User: What is the target?

Advisor: It is ribosomal RNA small subunit methyltransferase G from Acidithiobacillus, possibly just one domain of it.

User: Here is the target sequence: MTKPELSSQALHARLNAGLVALGLDRTVGAEQRDLLIHYVALLQRWNATHNLTAVRDPLEMVPRHLLDSLAVLPYLPEGAVVDIGSGAGLPGIPLAICCPAQAFTLVEPAAKRVAFLRYAIADLGLTNVQVAPQGSEDYHPDLLPDVIISRATAPLARLDAMTRHLQGPHTWVLAQKGPGVGEELTDWPRAASLHITRRDLAVPGLPPRFLLSWRIPVATP

And the starting 64-residue minibinder: NEELERLFEFLEKQFEKAMDALEEVDEAMKASGNGDEELKETKKIIEKEFDILAAMMHKVRLSM

In silico complex, binder last:
Amino acid sequence: MTKPELSSQALHARLNAGLVALGLDRTVGAEQRDLLIHYVALLQRWNATHNLTAVRDPLEMVPRHLLDSLAVLPYLPEGAVVDIGSGAGLPGIPLAICCPAQAFTLVEPAAKRVAFLRYAIADLGLTNVQVAPQGSEDYHPDLLPDVIISRATAPLARLDAMTRHLQGPHTWVLAQKGPGVGEELTDWPRAASLHITRRDLAVPGLPPRFLLSWRIPVATP
Amino acid sequence: NEELERLFEFLEKQFEKAMDALEEVDEAMKASGNGDEELKETKKIIEKEFDILAAMMHKVRLSM
Repeated sequence: MTKPELSSQALHARLNAGLVALGLDRTVGAEQRDLLIHYVALLQRWNATHNLTAVRDPLEMVPRHLLDSLAVLPYLPEGAVVDIGSGAGLPGIPLAICCPAQAFTLVEPAAKRVAFLRYAIADLGLTNVQVAPQGSEDYHPDLLPDVIISRATAPLARLDAMTRHLQGPHTWVLAQKGPGVGEELTDWPRAASLHITRRDLAVPGLPPRFLLSWRIPVATP
Repeated sequence: NEELERLFEFLEKQFEKAMDALEEVDEAMKASGNGDEELKETKKIIEKEFDILAAMMHKVRLSM
């Protein structure tokens, strides 16, 4: 029995079990799962020479990259999505694979990461994803997004500031965070006025993960 | 289709060559302090090559 065959079976088994644990086993179909595992293979291949992500083991990529990203699905609003500081395409590419009817823009300034993103979009055959090769503050779309999402390590206050020009009256901001998010909220004076929703995500195989969401308050009539 | 697979592999190799060139340019820019305008222009050309190659690869993949 060859290592490539065992590795593919192990990756699919871990993904399948994680999707059951997330309640997504009927939402994410077989073709989407194949694309997700293909994306892990691309990450593994490119990470060997380009340092795209700190996670090197493809079995660890399943919870740390795929399941962490897909845990957002039940809370992802409809409409156009902008992934700020997308890096290697996280969470944008996993979400785009599972949401083929939504348009995704991956905002990323680093040339090597942009090259990977364009390669991955091409090789996976994704038709609902484009790359904006700019920093967040330099990204000026004609139409404001319906959703801004980020897994970037920047503090919440910084994410809010660097995306304020993208936040329309209907735009949701979604931020994925780990432990320490409580201190970030305490250290951010504006947080109280935003009515931020915090969701505890039970991502299989990971320490505690959280989704923070807000929208610019609409004036009451 | 076997012809589309060979074309995709050819484009993939060209993409890898562009990545090697980008790494060489990035190393040269570090050595010169990142102010060399000739190297910055070369980097932009390589980035345009990525755009072209990725677009061609995408069309080939979608035809398969």

Where do they meet?

Advisor: The binder's two helices lie against a mostly helical site, comprising target R45, W46 and H50 and a stretch from A111 into the loop at G125 to T127. All structures and effects described here are computed predictions, not measurements.

User: Is binding preserved in the binder's E12D+D20F mutant?

Advisor: Preserved and improved, the predictions say. In helix 1, the shorter D12 keeps the salt bridge to target R45 and the hydrogen bond to Y119. F20 reaches target H50, where aspartate had no steady contact, while binder E16 loses its bridge to R45. Either mutation could explain the gain, and both enter the incumbent, the best design so far.

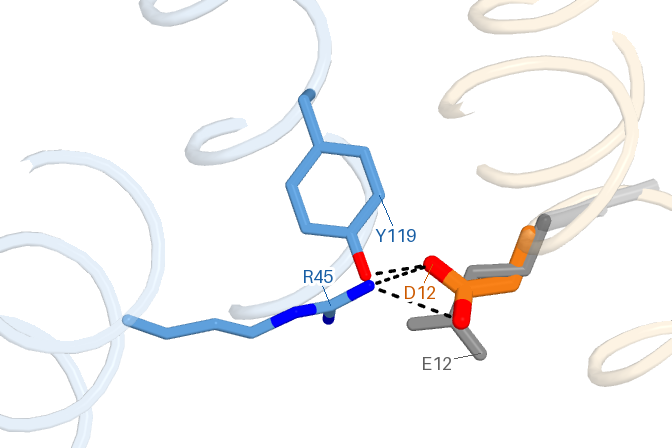
E12D beside target R45 and Y119, with the old side chain gray, the new one orange and target residues blue. These views use one predicted model apiece and draw its polar contacts as dashes; the description keeps to bonds found in a majority of the models.

User: Does E23N+A54D hold on more tightly?

Advisor: Seemingly not; its predicted grip loosens drastically, and no reliable bound arrangement emerges. Binder E23 hydrogen-bonds to target H50, and A54, in helix 2, sits against target R118. Aspartate may be too large or polar for that spot, but the mutations cannot be judged separately.

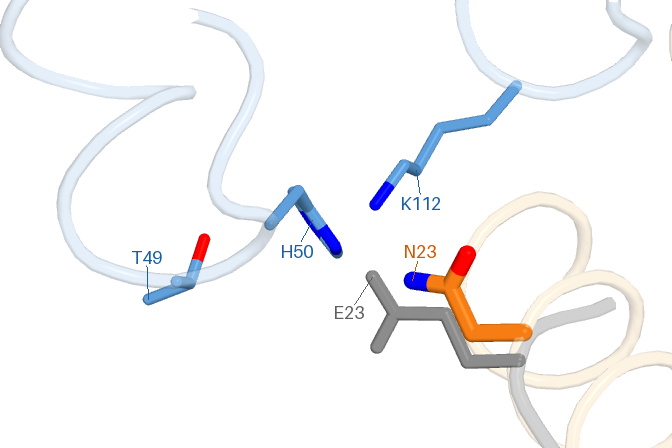
E23N, overlaid on the earlier design's pose, near target T49, H50 and K112.

User: Does E47R help or hurt?

Advisor: It hurts predicted binding badly, leaving the binder's placement uncertain. E47, in helix 2, rests on target A111. With target K112 and R118 nearby, a long, positive side chain plausibly brings repulsion or crowding.

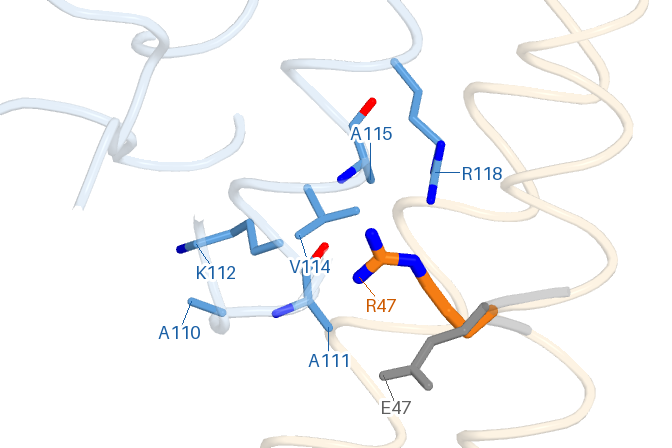
E47R, overlaid on the earlier design's pose, with target A110, A111, K112, V114, A115 and R118.

User: Is binding preserved with D12Y+E23T?

Advisor: No, it is predicted to fall sharply, without a dependable docked structure. Tyrosine cannot reproduce D12's salt bridge to target R45, and threonine may be too short for E23's hydrogen bond to H50. Either loss could matter.

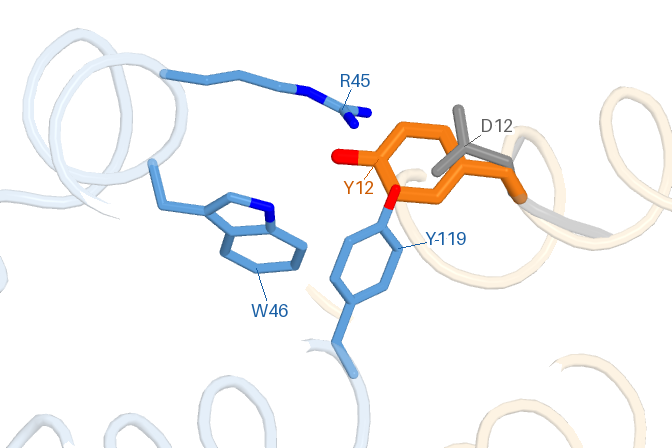
D12Y, overlaid on the earlier design's pose, near target R45, W46 and Y119.

User: Does R61K grip more tightly?

Advisor: Seemingly not; its modelled grip stays similar. Near the end of helix 2, lysine still touches target D123 and hydrogen-bonds to its backbone, though arginine's salt bridge disappears. The incumbent keeps R61.

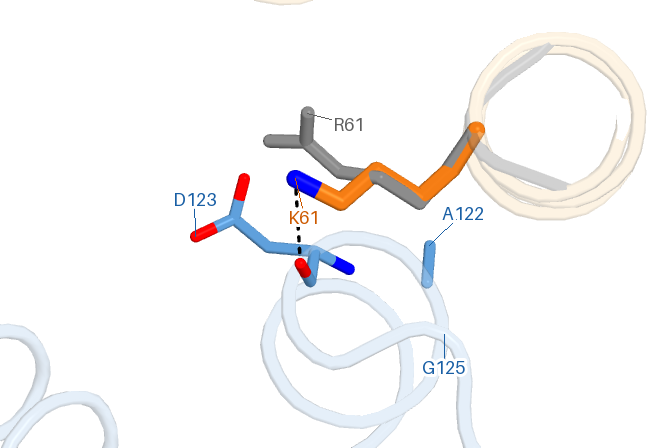
R61K with target A122, D123 and G125.

User: Does D51E help or hurt?

Advisor: It helps predicted binding, and E51 joins the incumbent. This helix 2 residue still lies against target R118, yet the salt bridge made by aspartate is gone. The contacts do not explain the gain.

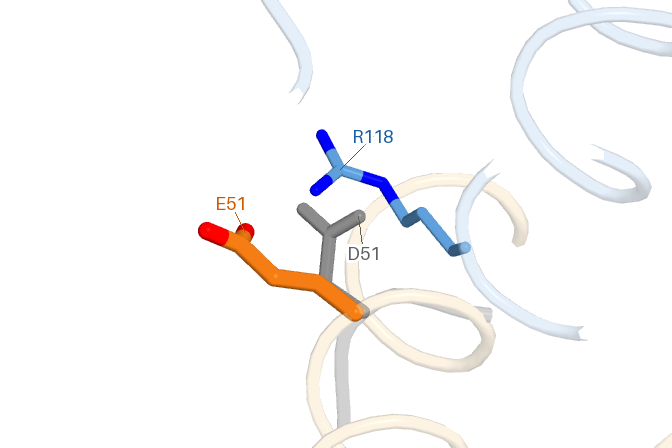
D51E beside target R118.

User: Does binding survive F8W+E23D?

Advisor: It survives and improves in the predictions. In helix 1, W8 offers a larger ring against target D123, which F8 also touches. D23 trades the hydrogen bond to target H50 for a salt bridge with K112. Either the broader surface or the charge pairing could be responsible, and both mutations are carried forward.

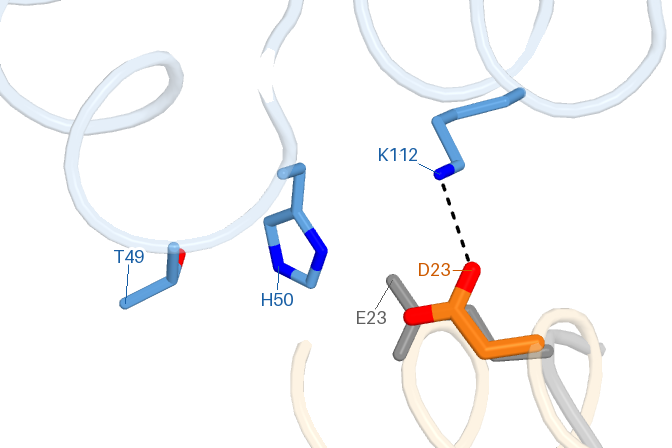
E23D with target T49, H50 and K112.

User: Does K30D+R61K hold the target more tightly?

Advisor: Apparently not; the computed grip is much the same. Position 30, in helix 1, has no lasting target contact with either charge. K61 here keeps the salt bridge to target D123 but loses the backbone hydrogen bond. Neither mutation is adopted.

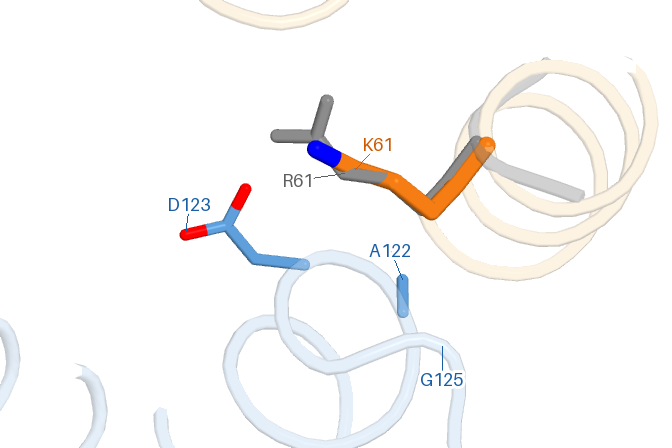
R61K alongside target A122, D123 and G125.

User: Is E47W+E51D a help or a hindrance?

Advisor: A major hindrance to predicted binding. W47 extends beyond target A111 to V114 and P133, and D51 regains its salt bridge with R118, so added contacts do not ensure a better design. The reversal undoes an earlier gain and tryptophan may fit poorly, but their shares are unknown.

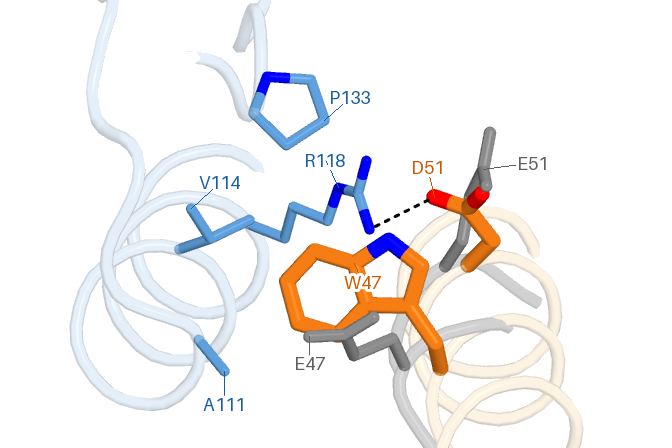
E47W+E51D with target A111, V114, R118 and P133.

User: Is binding preserved with R61Y?

Advisor: No, the prediction is greatly reduced binding. Tyrosine lies along target D123, L124 and G125, but forms neither the salt bridge nor the backbone hydrogen bond to D123. Binder L62 also loses touch with G125. Given how lysine fares, a flexible, positive side chain probably suits this acidic spot better than a ring.

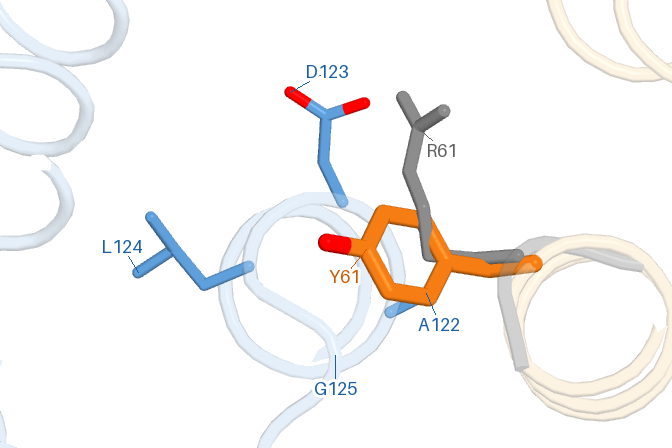
R61Y with target A122, D123, L124 and G125.

User: Does F50W+R61Q tighten the hold?

Advisor: Seemingly not; the modelled hold is far looser. In helix 2, W50 reaches target A111 as well as F50's partner, A115, while binder L22 loses A111 and binder H58 gains I121. Q61 touches target A122 and keeps the backbone hydrogen bond to D123, but cannot form a salt bridge. Added bulk, lost charge or both may be responsible.

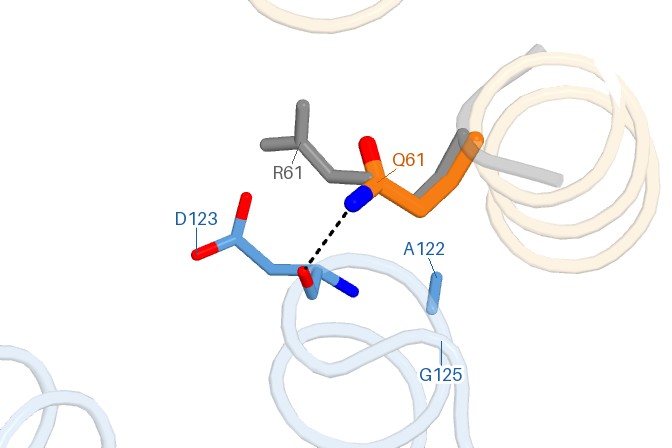
R61Q with target A122, D123 and G125.

User: Does F10Y+R61K help or hurt?

Advisor: Neither, by the predictions. Position 10, in helix 1, makes no steady target contact with or without the hydroxyl. K61 again pairs with the charge of target D123 without bonding to its backbone. The incumbent stands.

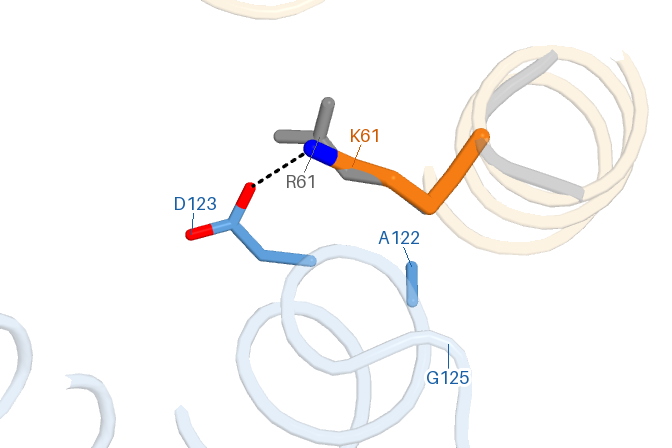
R61K near target A122, D123 and G125.

User: Is binding retained with E27D+N34G?

Advisor: Yes, predicted binding is essentially retained. Binder position 27 in helix 1 and position 34 in the loop have no steady target contact before or after, which probably explains the tolerance. Neither mutation is kept.

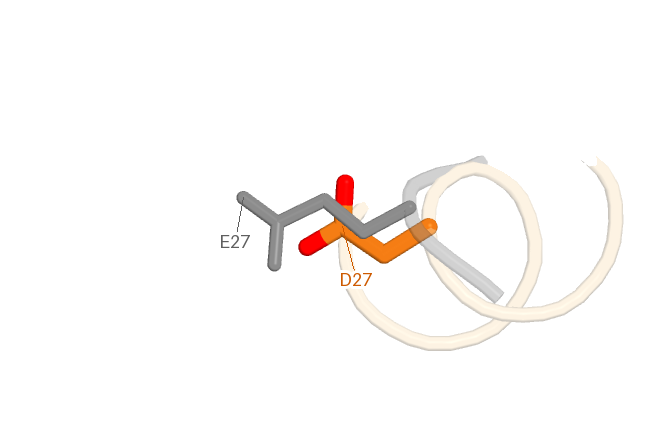
E27D, with no target residue close enough to be drawn.

User: Does R61K alone grip more tightly, now that the incumbent has W8, D23 and E51?

Advisor: Seemingly not; the expected grip stays similar. Lysine preserves the salt bridge to target D123 and gives up the backbone hydrogen bond. It appears a workable substitute, but R61 stays.

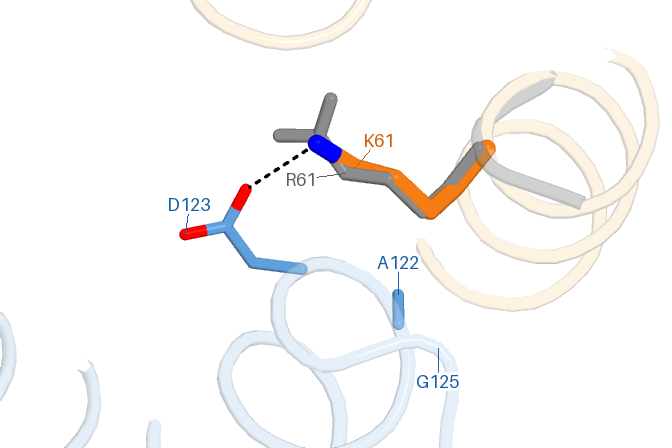
R61K next to target A122, D123 and G125.

User: Does F15H+F20I help or hurt?

Advisor: It hurts severely in the predictions, which yield no trustworthy complex. Binder F15, in helix 1, nestles among target W46, A115 and Y119, whereas F20 has no steady contact in the current incumbent. A smaller, more polar histidine in that hydrophobic patch is the likelier cause, though it is not tested alone.

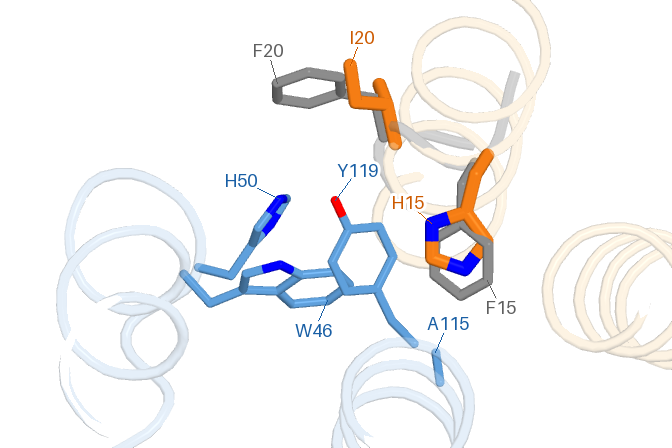
F15H+F20I, overlaid on the earlier design's pose, with target W46, H50, A115 and Y119.

User: Is binding preserved with E47Y+L62Y?

Advisor: No, computed binding drops steeply. Y47 still touches target A111 but lacks glutamate's charge. At the end of helix 2, Y62 loses leucine's contacts with target G125 and T127. Either mutation could account for the drop.

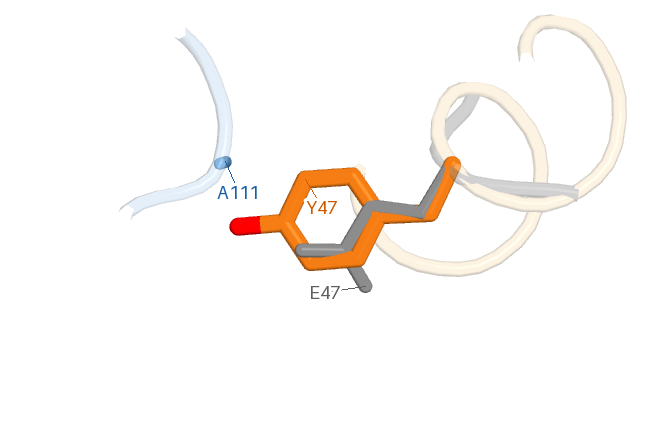
E47Y beside target A111.

User: Does D26E hold on more tightly?

Advisor: Seemingly not; the predicted grip is about level. D26, in helix 1, has no steady target contact, and the longer glutamate only grazes target A111 and K112, probably too little to matter. The incumbent is unchanged.

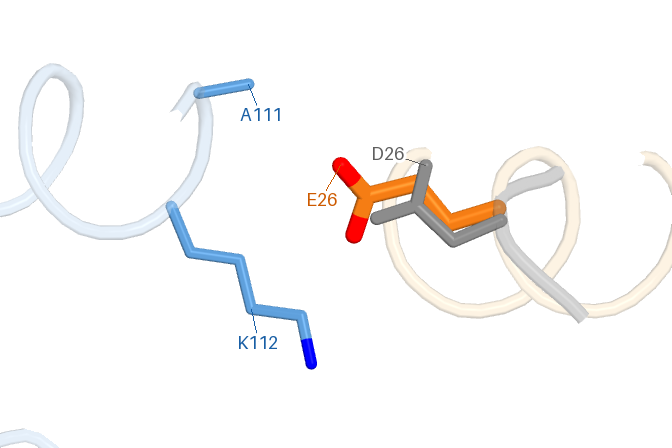
D26E near target A111 and K112.

User: Which design is best overall?

Advisor: The one carrying F8W+E12D+D20F+E23D+D51E. It is predicted to bind far better than the start, with a confidently modelled interface.

Its sequence is: NEELERLWEFLDKQFEKAMFALDEVDEAMKASGNGDEELKETKKIIEKEFEILAAMMHKVRLSM

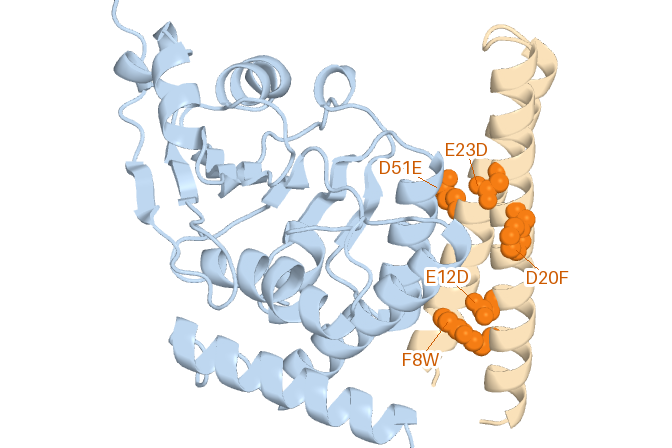
The final complex, with the target pale blue, the binder pale orange and side chains that differ from the start as orange spheres.

User: What does this target want from a binder?

Advisor: The predictions favor a hydrophobic center bordered by complementary charges. Binder F15, M19 and L22 cover target W46, H50, A111, K112, A115 and Y119, supported by F50, A54 and M57 from helix 2. Binder H58 and L62 engage the target's loop, and W8 rests on target D123. These roles come mainly from contacts, since none of those positions is mutated alone.

Around that center, the favored design has short acids at binder positions 12 and 23, pairing with target R45 and K112, and glutamates at 47 and 51, against A111 and R118. Position 61 favors arginine or lysine facing target D123. Binder positions 10, 26, 27, 30 and 34 tolerate the substitutions tried, without gain.

The predictions argue most directly against arginine at 47 and tyrosine at 61. Aromatics at 47, glutamine at 61, polar residues at 15 or 54, uncharged ones at 12 or 23, and larger rings at 50 or 62 also look unfavorable, though that evidence comes only from paired mutations.